# Reading an antibody interface, one substitution at a time

The starting design is an antibody Fv that sits on a largely helical surface of a Peptidase M15C domain-containing protein from Campylobacter, with its light chain also reaching neighboring loops. All structures here are models, and the effect of each change on binding is computed rather than measured.

Target sequence: MTLGQNQEKFTQDLVQILNYLIDNGYTIRLGEVERTQAQQYLYIKEGKSKTYNSMHLKRCAADLHIFKGGEWLQSKTQLQSIGDYWESLDKNNKWGGNFKNFIDTPHFERQC

Starting design: VH: QITLKESGPTLVKPTQTLTLTCTVSGFSLTSNYVHWIRQPPGKALEWLGVILGNGKARYNAAFMSRLTITKDNSKNQVVLTMNNMDPVDTATYYCARQRKPRMYLDYWGQGTLVTVSS VL: DIQMTQSPSSLSASVGDRVTITCKASQDIFDFLAWYQQKPGKAPKLLIYDAKKLETGVPDRFSGSGYGTDFTFTISSLQPEDIATYFCQQYFSRPFTFGQGTKLEIK

Predicted starting complex, target first:
């Protein structure tokens, strides 16, 4: 698949998870979607990222800030079913809560 | 018509491996999750695990060392494998559907009693 | 693990009575709670999901309420066919956990 095709598939899956969240009574605030190379270098300098290959650089990732009943849900345990849903949509979909070395629960990506 | 049906042995000896098959009809295993739940006699239901639409499984930590859930989408089958059975594992075993995008179990199989004894 | 404490464990009531069963979760599960009916030798049947929403085809004498940790299941007017065991289930966090059940009998 081309990069553009991966970006379009990511967008389709993003629509599905947003609908899933709304249908299950969550509210959402969108965080970062596209990250520039300049911002990525800054994040690495500040210790906020450990890779030059973030899917945010490819427009294949988005951060979702997820709320239920006014509570901001940030723990892996609270968000695990949502991460499972994201990963069930495609083999290439990865939820940041399942990252082994750096847990990033707001992060949803398509690896491409 | 949505159905789930558990099949497999009803008697297993201690230390043996249990294999149960859930045969589904009326829905796609790629669009729905299937859960395994068991009920020991006189006790509460226990959630064992789930297989996701993409074929990944998630397990109850209490069982994950000896539990495997797999599926064959083309055969409409979900398979539970539990190693090293013990008399305490005697229970009625159920499979149940979770319809995406929902999170609750809307259809259950009728269950199969598995007895573990010498 | 989230513990679900259901009460009472058994209940005897007359046809036409209002029946109430409760579940308490050991931590906040918001509205991620289902109620099931299980008749002897039969598969569990979903009655209520998201704490208070009635599943399609379920009679409206069944209802649910609650949010957070305290949940209630009600049969407004008990019918003879309602003899069963009823149990709640949380589906907020893995492992999903169940109440121990309430056996409902007709006097």
């Amino acid at each position: 698949m081309t990069l553009g095709q991966n970006q379009e598939k990511f967008t389709q899956d993003l629509v599905q998870i947003l609908n899933y969240l709304i249908d299950n009574g969550y509210t959402i605030r969108l965080g970062e979607v596209e990250r520039t190379q300049a911002q990525q270098y800054l994040y690495i300098k500040e210790g906020k990222s450990k890779t030059y290959n973030s899917m945010h650089l490819k427009r294949c990732a988005a951060d979702l800030h997820i709320f239920k009943g006014g509570e901001w849900l940030q723990s892996k345990t609270q968000l695990q079913s949502i991460g499972d849903y994201w990963e069930s949509l495609d083999k290439n979909n990865k939820w940041g809560g399942n990252f082994k070395n750096f847990i990033d629960t707001p992060h949803f990506e398509r690896q491409c | 018509q949505i159905t789930l049906k558990e099949s497999g042995p009803t008697l297993v000896k201690p230390t043996q491996t249990l294999t149960l098959t859930c045969t589904v009809s009326g829905f796609s295993l790629t669009s729905n999750y299937v859960h395994w739940i068991r009920q020991p006699p006189g006790k509460a239901l226990e959630w064992l695990g789930v297989i996701l639409g993409n074929g990944k499984a998630r397990y109850n930590a209490a069982f994950m060392s000896r539990l495997t859930i797999t599926k064959d989408n083309s055969k409409n089958q979900v398979v539970l494998t539990m190693n090293n059975m013990d008399p305490v594992d005697t229970a009625t075993y159920y499979c149940a559907r979770q319809r995406k995008p929902r999170m609750y179990l809307d259809y259950w199989g009728q269950g199969t009693l598995v007895t573990v004894s010498s | 693990d989230i513990q679900m404490t259901q009460s009472p464990s058994s209940l005897s009531a007359s046809v036409g009575d209002r029946v109430t069963i409760t579940c308490k979760a050991s931590q906040d599960i918001f509205d991620f709670l289902a109620w099931y009916q299980q008749k002897p030798g039969k598969a569990p049947k979903l009655l209520i999901y998201d704490a208070k929403k009635l599943e399609t085809g379920v009679p409206d004498r069944f209802s649910g309420s609650g949010y957070g940790t305290d949940f209630t299941f009600t049969i407004s007017s008990l019918q003879p066919e309602d003899i069963a065991t009823y149990f709640c289930q949380q589906y907020f966090s893995r492992p999903f956990t169940f109440g121990q059940g309430t056996k409902l009998e007709i006097k």

Numbering runs sequentially along each chain. The heavy chain's CDR-H1 and CDR-H2 loops meet target D84, E87 and S88, while CDR-H3 lies against target Y20, D23, N24 and Y85. In the light chain, CDR-L1 gathers around target K68, and CDR-L3 reaches target Q78, Q80 and D84. Each step makes one substitution in the baseline, the best design so far.

## 1. What does isoleucine do at light 28?

Light D28->I is predicted to weaken binding sharply. The CDR-L1 aspartate sits near target E71, so removing its negative charge might be expected to ease repulsion. Yet the variant cannot be placed reliably on the target, and the contacts do not explain the loss.

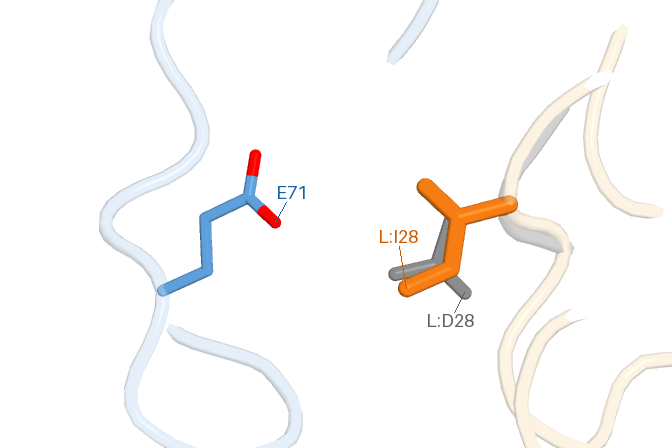
Light D28->I overlaid on the baseline pose near target E71, with the old side chain gray, the new one orange and target residues blue. Dashes in these pictures mark polar contacts in a single prediction; the text goes by what most predictions agree on, which may be fewer bonds.

## 2. How does histidine fare at heavy 103?

Heavy M103->H ranks worse than the baseline. In CDR-H3, methionine rests against target Y20 and N24. A rigid, polar ring may fit there less well than a flexible, nonpolar chain, although the variant's own contacts are uncertain.

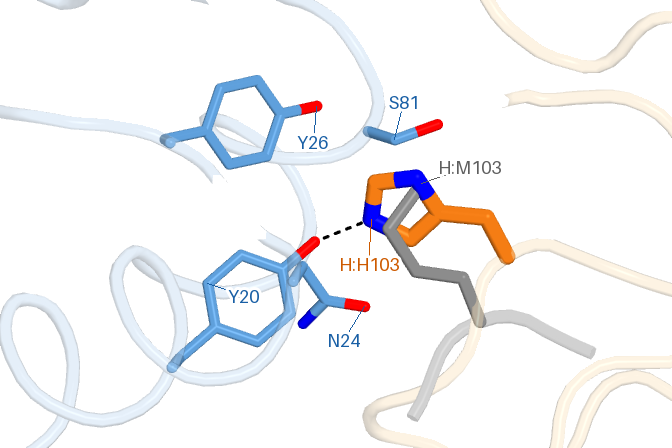
Heavy M103->H with target Y20, N24, Y26 and S81.

## 3. What if light 94 becomes glutamine?

Predicted affinity decreases steeply with light R94->Q. The CDR-L3 arginine lies against target Q80, hydrogen bonds to it and forms a salt bridge with target D84. The smaller glutamine may be unable to span this surface, but there is no dependable model of the complex to confirm that.

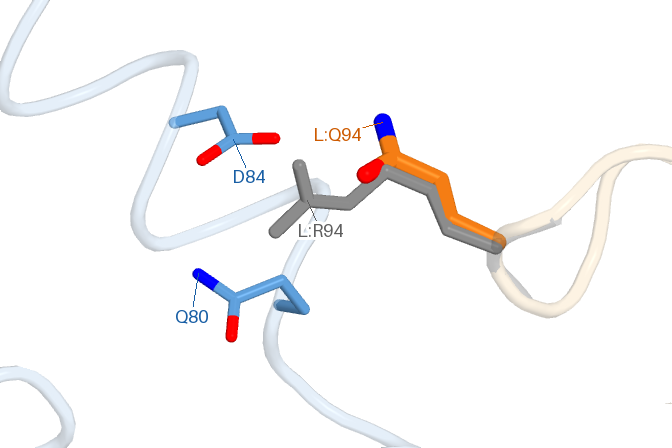
Light R94->Q overlaid on the baseline pose, with target Q80 and D84.

## 4. How does valine compare at light 30?

Light F30->V is predicted to be strongly deleterious. This CDR-L1 phenylalanine leans on target K68 and L73. The variant's placement is unresolved, but a short, branched valine probably cannot cover the same nonpolar surface.

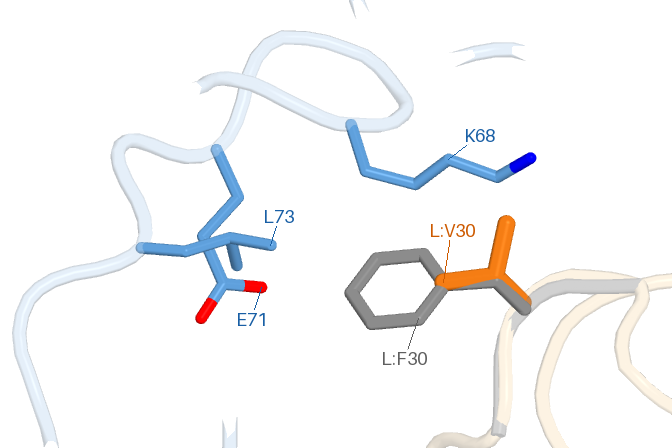
Light F30->V overlaid on the baseline pose, with target K68, E71 and L73.

## 5. What about an aromatic ring at light 28?

Light D28->F ranks far worse. Like isoleucine, phenylalanine removes the charge near target E71 and leaves the binding geometry in doubt. The two results suggest that this position disfavors hydrophobic residues, perhaps because aspartate helps shape the loop.

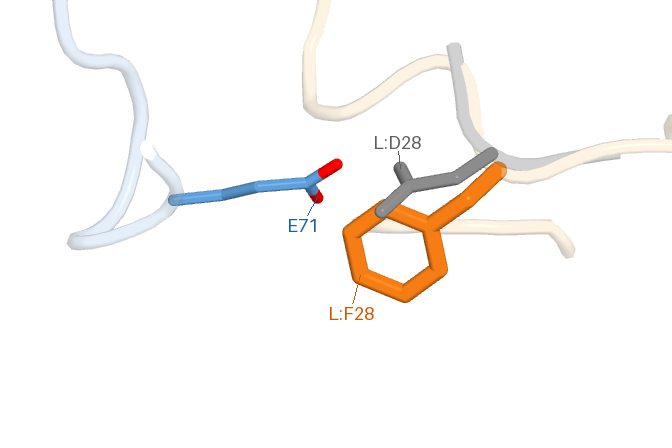
Light D28->F overlaid on the baseline pose beside target E71.

## 6. What does a larger ring do at light 32?

Light F32->W is predicted to diminish binding greatly, so the starting design remains the baseline. The CDR-L1 phenylalanine nestles against target Y26 and K68. Tryptophan may be too bulky for that space, though no trustworthy pose emerges to show it.

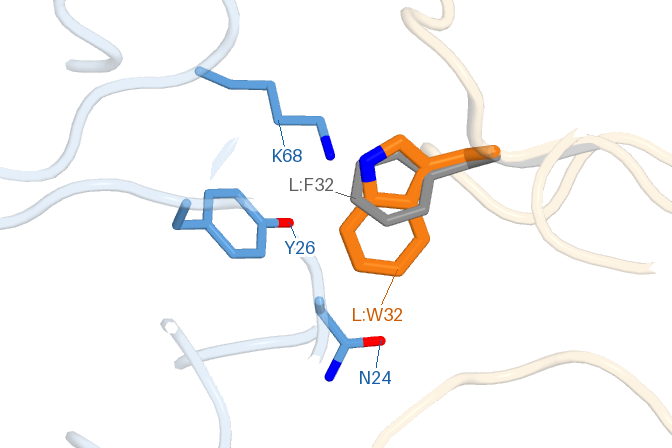
Light F32->W with target N24, Y26 and K68.

## 7. What happens with asparagine at heavy 101?

Heavy P101->N is predicted to boost binding greatly, and the variant becomes the baseline. This CDR-H3 position keeps its backbone hydrogen bond to target N24 but gives up proline's contact with target Y20.

Elsewhere, heavy M103 gains contact with target Y26, light F92 meets target L73, and light R94 hydrogen bonds to target S81. Heavy Y33 lets go of target S88, and heavy N54 loses its hydrogen bond to the backbone of target E87. Since asparagine adds no contact itself, the benefit may come from releasing proline's backbone constraint and letting the interface resettle.

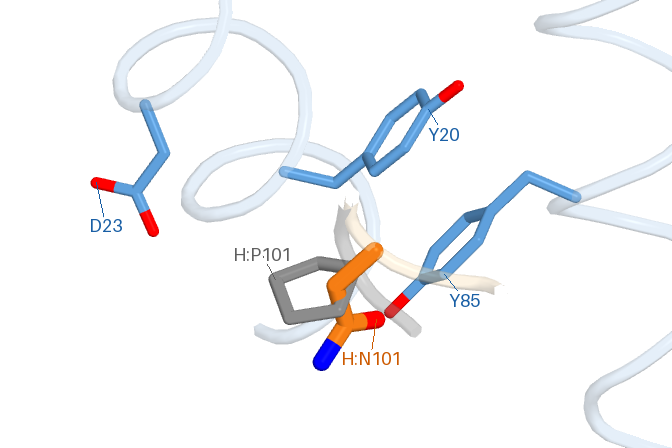
Heavy P101->N with target Y20, D23 and Y85.

## 8. Does side-chain branching matter at heavy 105?

Heavy L105->I is predicted to be beneficial and is carried forward. Neither residue makes lasting contact with the target from this CDR-H3 position, and the hydrogen bond between light R94 and target S81 disappears. The contacts do not account for the gain; isoleucine may support the loop differently.

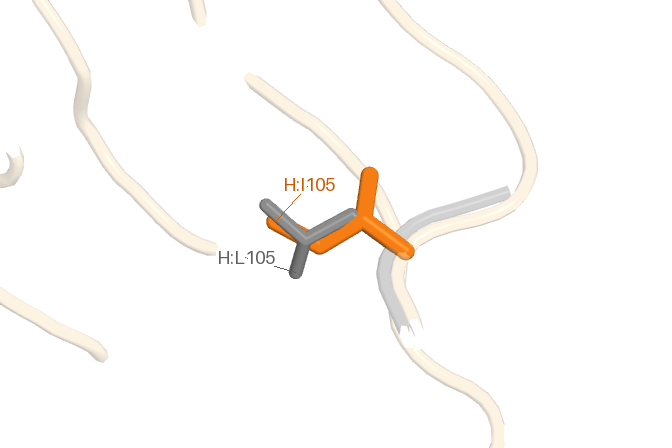
Heavy L105->I, with no target residue near enough to draw.

## 9. How does glutamate fare at light 93?

Predicted affinity increases with light S93->E, which joins the baseline. The CDR-L3 serine only grazes target T77, whereas glutamate lies against both target T77 and Q78. Its longer reach is a plausible reason, since no salt bridge appears.

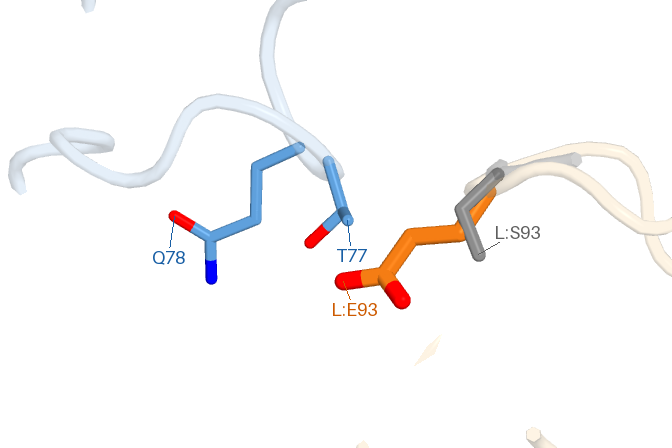
Light S93->E with target T77 and Q78.

## 10. What if light 30 becomes leucine?

Light F30->L is predicted to weaken binding severely. In the current baseline, phenylalanine covers target K68, E71 and L73, of which leucine retains only K68. Light F92 also loses target L73, and light E93 loses target Q78.

Heavy M103 picks up contact with target Y20 and light E93 hydrogen bonds to target T77, but these do not compensate. Together with valine, leucine suggests that being hydrophobic is insufficient here and that the broad, flat ring matters.

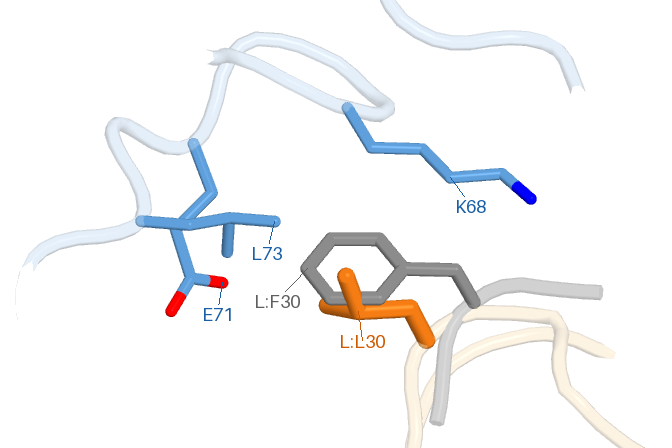
Light F30->L with target K68, E71 and L73.

## 11. Does charge matter at light 93?

Light E93->Q is predicted to be neutral, so glutamate stays. Glutamine keeps the contact with target T77, though not with target Q78. An uncharged side chain of similar length does about as well, which argues that the charge is dispensable.

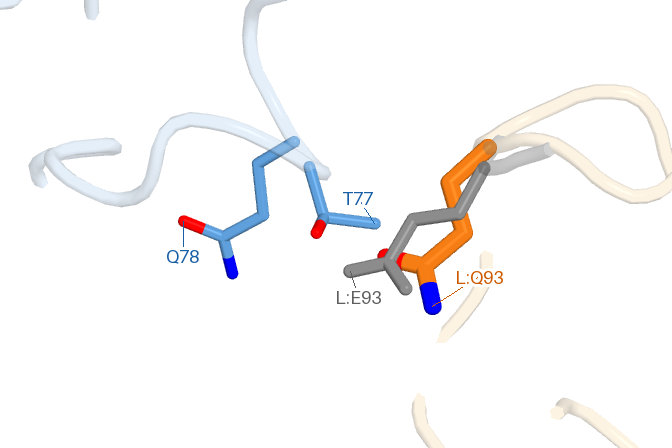
Light E93->Q with target T77 and Q78.

## 12. What does a shorter amide do at light 93?

Light E93->N ranks far worse. Where glutamate rests against target T77 and Q78, asparagine touches T77 and hydrogen bonds both to it and to the backbone of Q78. Target E87 also gains a backbone hydrogen bond from heavy N54 and a salt bridge with heavy R58.

These contacts look favorable and leave the result unexplained. Serine and asparagine are both shorter than glutamate and glutamine, so length may count for more here than added hydrogen bonds.

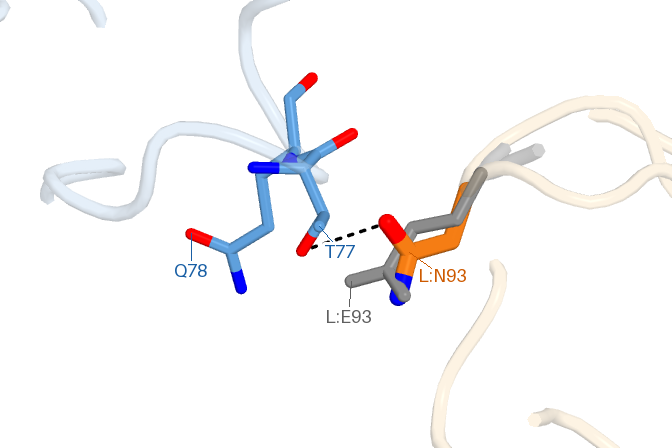
Light E93->N with target T77 and Q78.

## 13. How does tyrosine compare at light 94?

Light R94->Y leaves predicted affinity about unchanged, and arginine is retained. Arginine now touches target S81 and forms a salt bridge with target D84, while tyrosine merely brushes both. That salt bridge therefore seems nonessential in this baseline. Size may be what tyrosine offers over glutamine, although glutamine was tried in the starting design, so the comparison is imperfect.

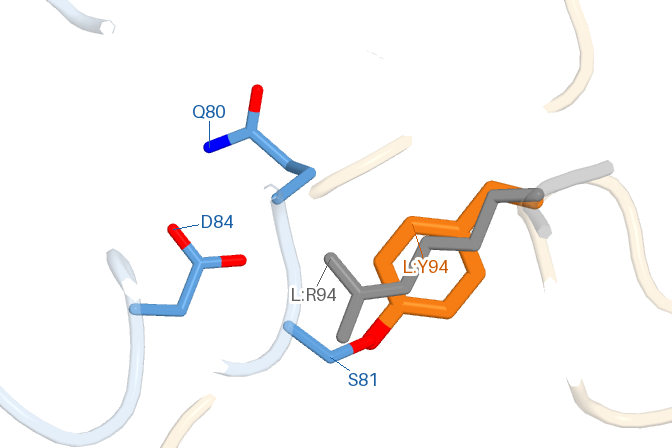
Light R94->Y with target Q80, S81 and D84.

## 14. What happens with isoleucine at heavy 100?

Heavy K100->I ranks about level with the baseline and is not adopted. The CDR-H3 lysine lies along target Y85, whereas isoleucine meets target S88. One contact appears to stand in for the other, with no evident need for a positive charge.

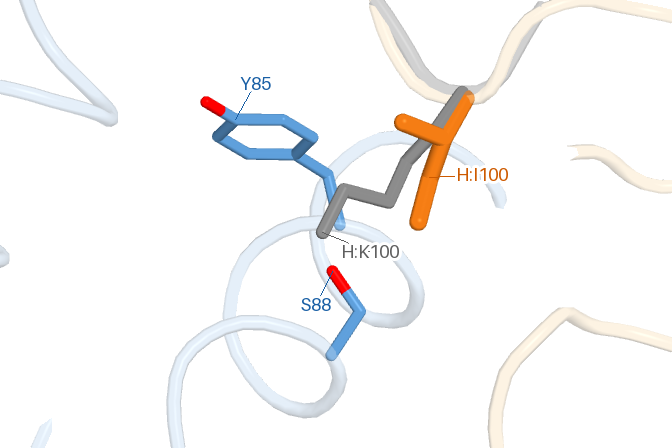
Heavy K100->I with target Y85 and S88.

## 15. What does serine do at heavy 54?

Heavy N54->S is predicted to be neutral, and the baseline holds. The CDR-H2 asparagine only skims target E87 and S88, and serine makes no persistent contact. There is probably little to lose at this edge of the interface.

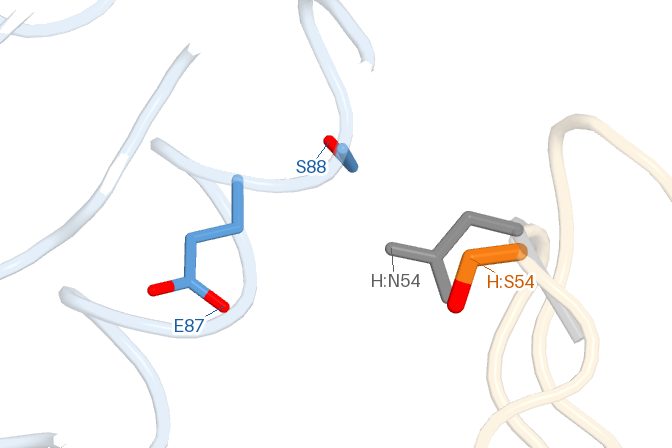
Heavy N54->S with target E87 and S88.

## What this target wants from a binder

The best design in the series combines heavy P101->N, heavy L105->I and light S93->E. It ranks far better than the start, and its interface is modelled with confidence.

Final design: VH: QITLKESGPTLVKPTQTLTLTCTVSGFSLTSNYVHWIRQPPGKALEWLGVILGNGKARYNAAFMSRLTITKDNSKNQVVLTMNNMDPVDTATYYCARQRKNRMYIDYWGQGTLVTVSS VL: DIQMTQSPSSLSASVGDRVTITCKASQDIFDFLAWYQQKPGKAPKLLIYDAKKLETGVPDRFSGSGYGTDFTFTISSLQPEDIATYFCQQYFERPFTFGQGTKLEIK

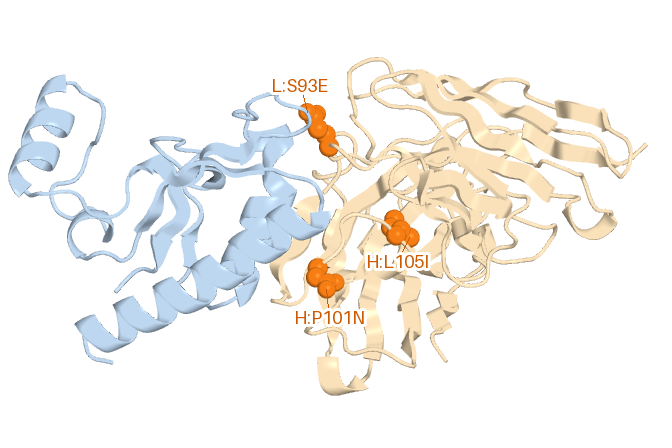
The final complex, with the target pale blue, the binder pale orange and the side chains that differ from the start as orange spheres.

The predictions favor an aromatic patch over target Y26, K68, L73 and Q78, supplied by light F30, F32 and F92, with light D31 pairing with target K68. They prefer phenylalanine to smaller aliphatic residues at light 30 and to tryptophan at light 32. Beside target T77, light 93 does best with a long polar side chain, either glutamate or glutamine.

Target D84 is met by heavy L52 and by salt bridges from heavy R58 and light R94. Of these, only light 94 was varied, and it accepts a large side chain, arginine or tyrosine. Around target N24, the models favor asparagine over proline at heavy 101 and methionine at heavy 103, with isoleucine further along the loop at heavy 105. Heavy 54 and 100 tolerate the substitutions tried.

The predictions also advise against hydrophobic replacements for light D28, despite its like-charged neighbor, and against histidine at heavy 103, asparagine at light 93 and glutamine at light 94.